The target was an I78 family peptidase inhibitor from Rhodospirillum rubrum.

Target sequence: PPTVEAESLPIASPTACGAASLEDRVGGPLLPSGTPDPTDGPFLRLSDLPQPHRILVPGAFATEDFRPDRLNVHLDSLGRVARLTCG

Starting minibinder: SYEAHIDIDIPPKSERNRKLAMIIKKKLEELLKELEKKGLSIDEVKKIMKDGAKKYVREYPEAGVKMVFVQIKNLKTGEEDFFMLTEEEIKSGQ

Folding the sequences together gives this model.
Amino acid sequence: PPTVEAESLPIASPTACGAASLEDRVGGPLLPSGTPDPTDGPFLRLSDLPQPHRILVPGAFATEDFRPDRLNVHLDSLGRVARLTCG
Amino acid sequence: SYEAHIDIDIPPKSERNRKLAMIIKKKLEELLKELEKKGLSIDEVKKIMKDGAKKYVREYPEAGVKMVFVQIKNLKTGEEDFFMLTEEEIKSGQ
């Protein structure tokens, strides 16, 4: 039989870093403090984010380390949340 | 004091652009060190750092900086905030 490389760890669940609970914010801007809440549409603030987290700009390469409980907030070029991942 | 996470997007990823991003990042880190001595609020630090970022990026107009992202944490209070410069803001002169 083919050698099974240990996929020893399952891909981190979106609940492991809190991404699942924030999926409804994708597409909305990351807002700095002092900016009013938009009347329509999703948005995200740093205070909404669990720890640990990091914000990744377009083209950013994730570091060599993998942390299944770390929330990665990927921004697009306009500062909107493009996707949320654990790692 | 303040801790900062600074990301600068200069595509394409090359050694030249990496070094340039590090130069701008270092200037911003030096500015933050100067501001820590002044007992400023996070809002004041954020504004001065954003103005500094505009100045430093404009010193390299041919570099093609696409975004500057700065997340700041006040280690005494736990307050966090951020600013970003988009390509449009960099080009507008404002």
């Amino acid at each position: 039989p083919p050698t099974v490389e240990a996929e020893s760890l399952p891909i981190a669940s979106p609940t492991a870093c809190g991404a699942a609970s924030l999926e409804d914010r994708v597409g909305g801007p990351l807002l700095p403090s002092g900016t009013p809440d938009p009347t329509d549409g999703p948005f995200l603030r740093l205070s909404d984010l669990p720890q640990p987290h990091r914000i990744l700009v377009p083209g950013a390469f994730a570091t060599e380390d993998f942390r299944p409980d770390r929330l990665n907030v990927h921004l697009d070029s306009l500062g909107r949340v493009a996707r949320l991942t654990c790692g | 004091s303040y801790e900062a996470h600074i990301d600068i997007d200069i595509p394409p990823k090359s050694e030249r652009n990496r070094k340039l991003a590090m130069i701008i990042k270092k200037k911003l880190e030096e500015l933050l060190k100067e501001l820590e001595k002044k007992g400023l609020s996070i809002d004041e630090v954020k504004k001065i750092m954003k103005d500094g970022a505009k100045k430093y990026v404009r010193e390299y107009p041919e570099a093609g900086v696409k975004m500057v992202f700065v997340q700041i944490k006040n280690l005494k209070t736990g307050e966090e905030d951020f600013f970003m410069l988009t390509e449009e803001e960099i080009k507008s002169g404002q």

All structures and effects described here were computed, and none was confirmed by experiment.

The first step changed the binder's E to G at position 62 and S to A at position 92: no predicted change in binding. Neither the loop position 62 nor the helical position 92 held steady contact with the target, before or after. The starting design remained the running best.

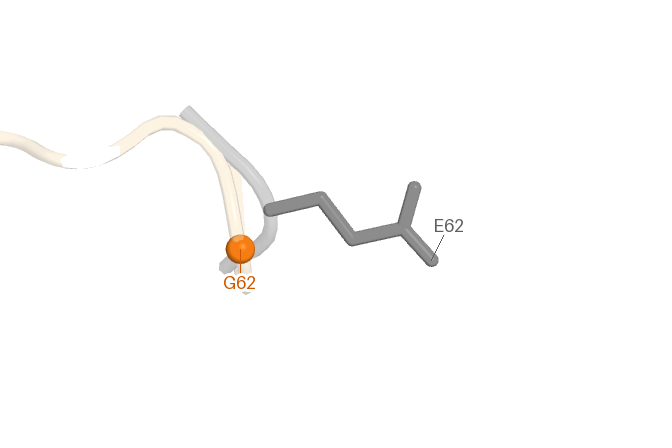
E to G at position 62, with the old binder overlaid on the new pose and no target residue near enough to draw; close-ups show old side chains gray, new ones orange and target residues blue. The close-ups each come from a single predicted structure, whose polar contacts are dashed; a bond that most other predictions lack is treated as absent in the text.

With N to H at position 17 and K to L at position 66, the variant was expected to bind about as well as the running best. Neither site, in the first helix and a loop respectively, engaged the target steadily. Binder D9 gained a hydrogen bond to the backbone of target G59, while binder K13 lost contact with that glycine. Both substitutions were dropped.

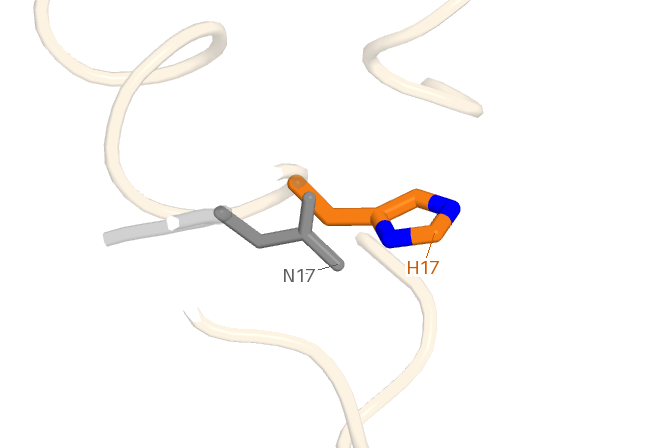
N to H at position 17, with no target residue in drawing range.

Following D to S at position 43 and F to M at position 82, predicted binding was essentially unaltered. Position 43 made no steady contact. On the third strand, F82 had rested against target L30, L31, P32 and L46, and methionine reached all but L31. A flexible hydrophobic chain apparently could cover this greasy patch too, but the pair was not kept.

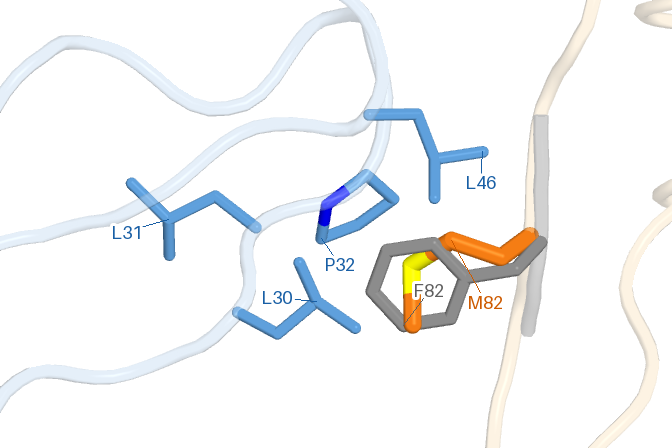
F to M at position 82, beside target L30, L31, P32 and L46.

The variant with Y to H at position 2, Y to F at position 56 and Q to H at position 71 probably bound far more strongly, by the prediction. Positions 2 and 56 made no steady contact. On the second strand, Q71 had touched target L46 and hydrogen-bonded to target H53; histidine only grazed these and I55. Binder E80 now bonded to H53 instead, and binder K46 to target S33. This rearrangement may have helped, though no substitution could be credited alone. The variant became the running best.

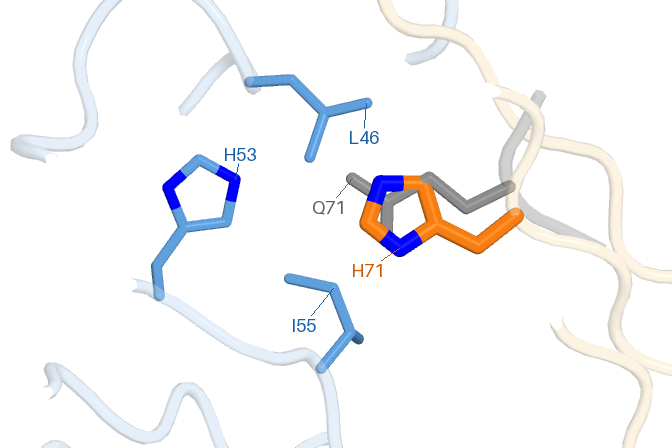
Q to H at position 71, near target L46, H53 and I55.

I'd call K to R at position 13 with E to W at position 80 a heavy loser for predicted binding. The loop arginine kept lysine's backbone bond to target G59 and added a salt bridge to target E5. On the third strand, tryptophan still touched target L46 but lacked glutamate's hydrogen bonds to target Q51 and H53. Bonds to target S33 also went, and these polar losses plausibly outweighed the salt bridge.

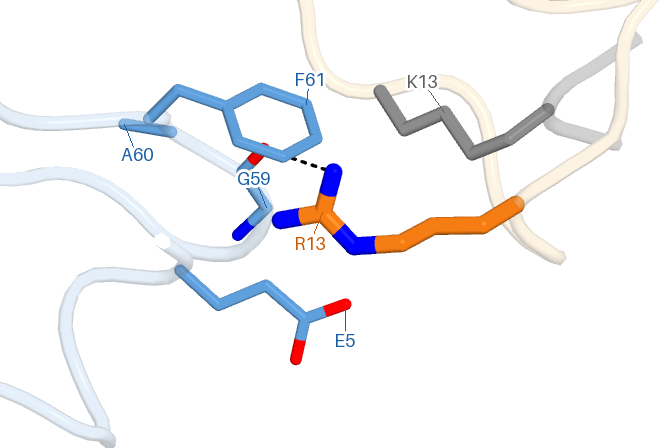
K to R at position 13, with target E5, G59, A60 and F61.

Binding was modelled for H to Q at position 5 with K to L at position 66, which helped. Position 5, on the first strand, made no steady contact. Unlike lysine, L66 settled against target P58 and S77, offering proline a nonpolar partner, and binder D9 and P11 met target V57. The same leucine had made no steady contact earlier, so any benefit seemed to depend on context. This became the running best.

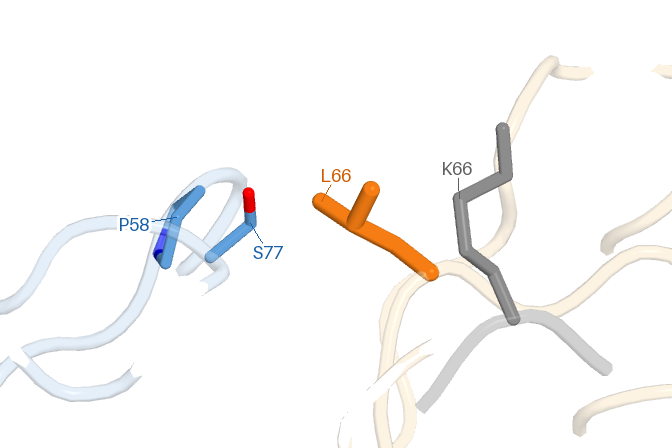
K to L at position 66, beside target P58 and S77.

Next came F to V at position 69, E to A at position 80 and T to V at position 86: a worse binder in the prediction. On the second strand, F69 had spanned target I55, V57 and L75, whereas the shorter valine missed L75. Alanine could not make E80's hydrogen bonds, and loop position 86 touched target L78 either way. Either shortening could explain the decline.

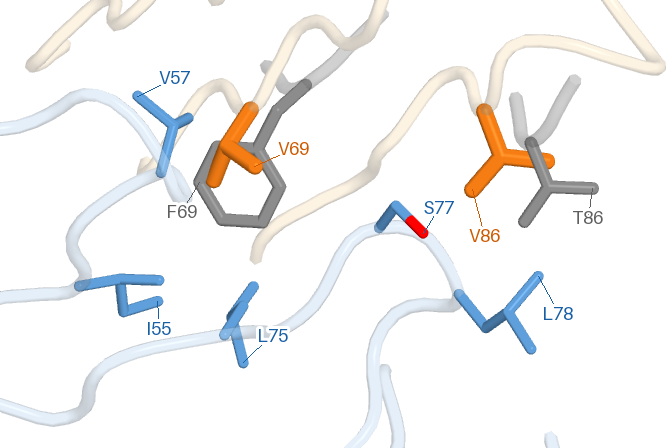
F to V at position 69 and T to V at position 86, with target I55, V57, L75, S77 and L78.

With P to Q at position 11, K to I at position 73 and D to L at position 81, the variant was expected to bind far less tightly than the running best. It could not be placed reliably on the target. P11 had touched target V57, K73 had brushed target Q51, and D81 had hydrogen-bonded to the backbone of target S33. Leucine's side chain cannot form that bond, which was one possible cause.

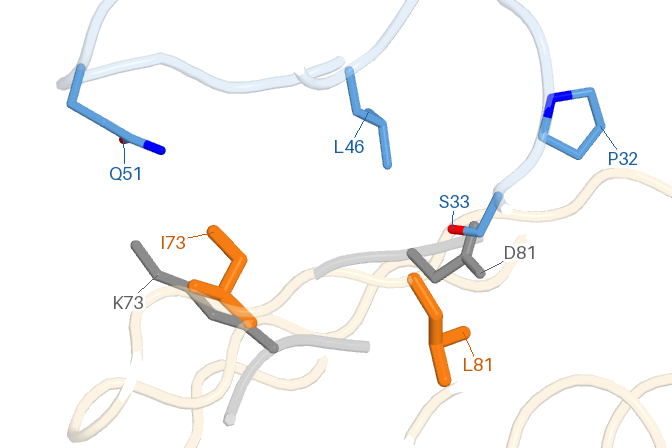
D to L at position 81 and K to I at position 73, with target P32, S33, L46 and Q51.

Following L to Y at position 66, H to V at position 71 and M to Q at position 84, predicted binding was sharply reduced. Tyrosine lost leucine's hold on target P58 and S77, while valine preserved the contact with target I55. On the third strand, M84 had lain against target G79, but the more polar glutamine only skimmed S77. Poorer nonpolar packing may have been responsible.

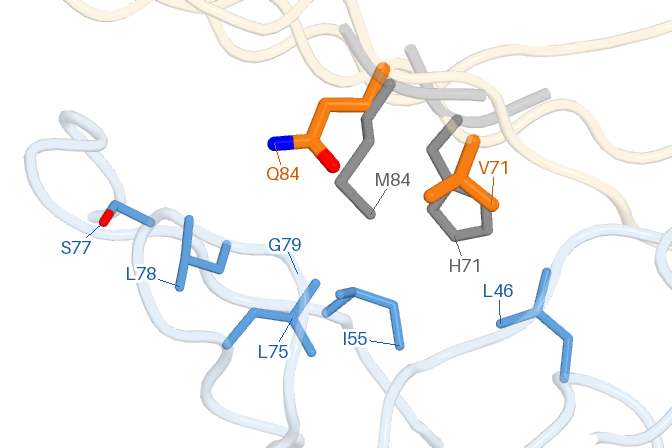
H to V at position 71 and M to Q at position 84, with target L46, I55, L75, S77, L78 and G79.

The variant with F to Y at position 69 and F to R at position 82 probably bound far less strongly, as modelled. No trustworthy arrangement of the complex emerged. Both phenylalanines had covered hydrophobic target surface, where burying a hydroxyl or a charge would likely be costly.

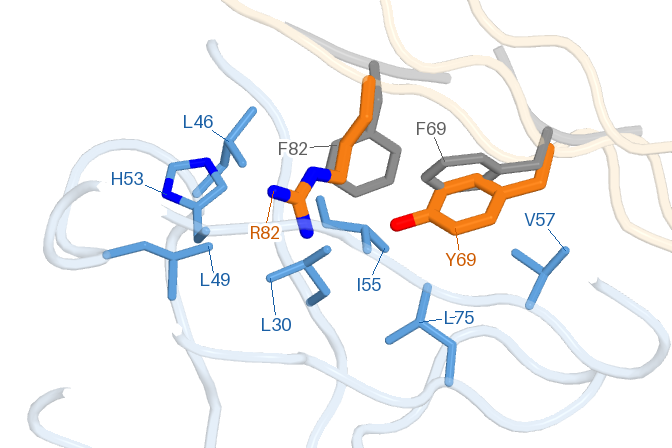
F to R at position 82 and F to Y at position 69, overlaid on the earlier pose, with target L30, L46, L49, H53, I55, V57 and L75.

I'd call K to A at position 73, E to Y at position 80 and F to Y at position 82 a severe loser for predicted binding. Its placement was too uncertain to read new contacts. It gave up the carboxylate that had bonded to target Q51 and H53 and put a hydroxyl on the ring facing the target's L30 patch; either might have mattered.

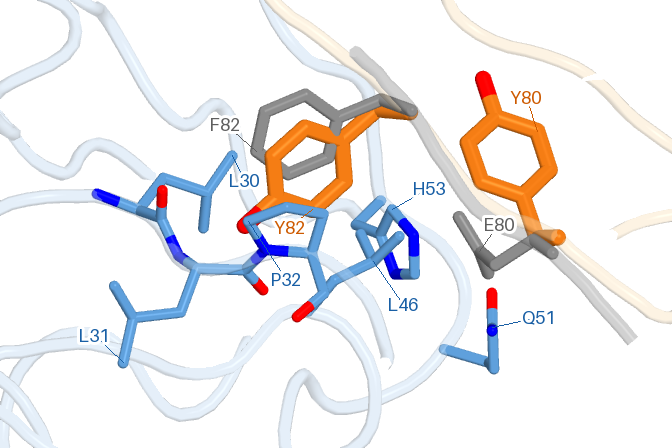
E to Y at position 80 and F to Y at position 82, overlaid on the earlier pose, with target L30, L31, P32, L46, Q51 and H53.

Binding was modelled for F to Y at position 69 with F to I at position 82, which hurt greatly. Both new residues kept their predecessors' target partners, so those contacts did not explain the drop. A poorly accommodated hydroxyl or isoleucine's branched shape might have contributed.

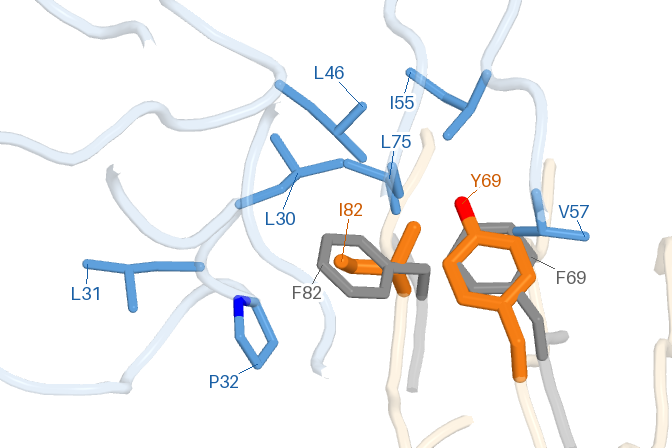
F to I at position 82 and F to Y at position 69, with target L30, L31, P32, L46, I55, V57 and L75.

The next step combined F to Y at position 69, K to L at position 73 and E to W at position 80: a much worse binder, as computed. The binder shifted on the target. Y69 kept its partners and added target L30, but neither L73 nor W80 made steady contact. Once more, losing E80's hydrogen bonds accompanied a decline.

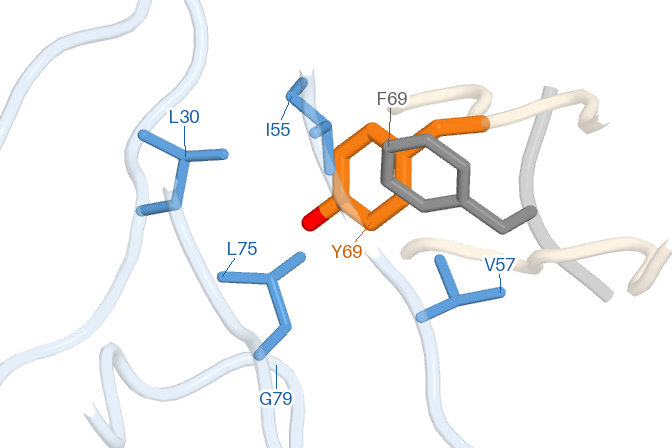
F to Y at position 69, with target L30, I55, V57, L75 and G79.

With D to E at position 43 and E to G at position 62, the variant was expected to bind about as well as the running best, which stayed in place. Neither site engaged the target. Binder D7 replaced D9 and P11 against target V57, and binder L66 left target P58, suggesting that these contacts were negotiable.

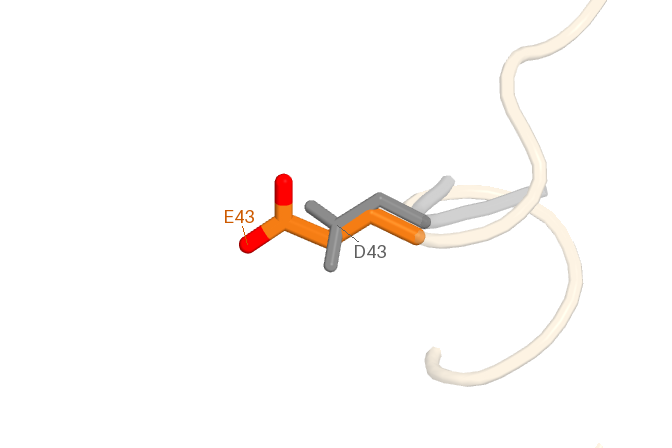
D to E at position 43, with no target residue near enough to show.

Following D to V at position 81 and F to Y at position 82, predicted binding was greatly reduced, and the model found no dependable placement. Valine removed the carboxylate beside target S33, while tyrosine added polarity where F82 had met leucines and proline. Their effects could not be separated.

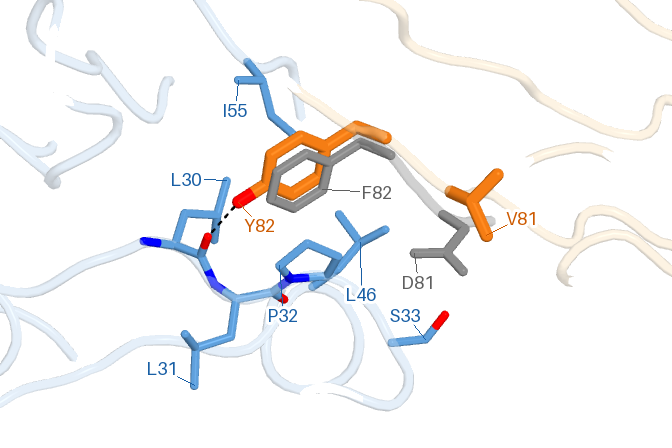
F to Y at position 82 and D to V at position 81, with target L30, L31, P32, S33, L46 and I55.

The variant with D to Y at position 81 and M to W at position 84 probably bound far less strongly, according to the model. Y81 lost the hydrogen bond to target S33. W84 kept target G79 and reached L75, but the binder shifted and its F69 lost L75. The bulky rings may have displaced the strand.

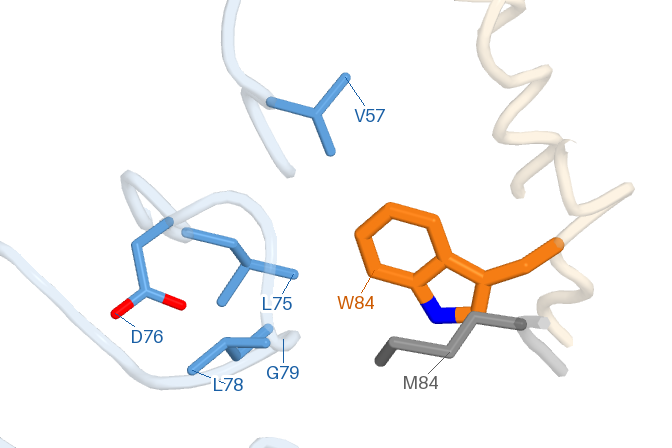
M to W at position 84, with target V57, L75, D76, L78 and G79.

The overall best design came from the sixth step and carried H2, Q5, F56, L66 and H71. Its interface was modelled with confidence, and it was predicted to bind far better than the start.

Final minibinder: SHEAQIDIDIPPKSERNRKLAMIIKKKLEELLKELEKKGLSIDEVKKIMKDGAKKFVREYPEAGVLMVFVHIKNLKTGEEDFFMLTEEEIKSGQ

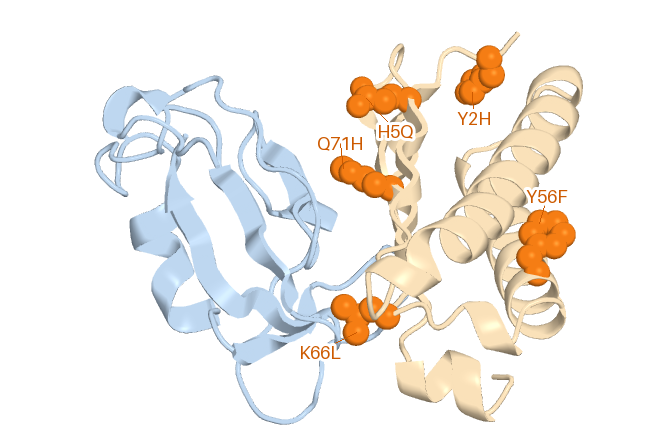
The final complex, with the target pale blue, the binder pale orange and the substituted side chains as orange spheres.

The predictions favored hydrophobic cover for two target patches: binder F69 over I55, V57 and L75, and binder F82 over L30, L31, P32 and L46, where methionine was tolerated in the starting design. They also favored acidic hydrogen-bonding side chains, with binder E80 facing target Q51 and H53, and binder D81 facing target S33. Around these, the preferred design placed L66 by target P58 and S77, H71 by target I55 and M84 by target G79.

The changes to avoid were tyrosine or valine at binder position 69, tyrosine, arginine or isoleucine at 82, and nonpolar or aromatic replacements at 80 and 81. Each came alongside other substitutions, so these cautions remained inferences from recurring patterns.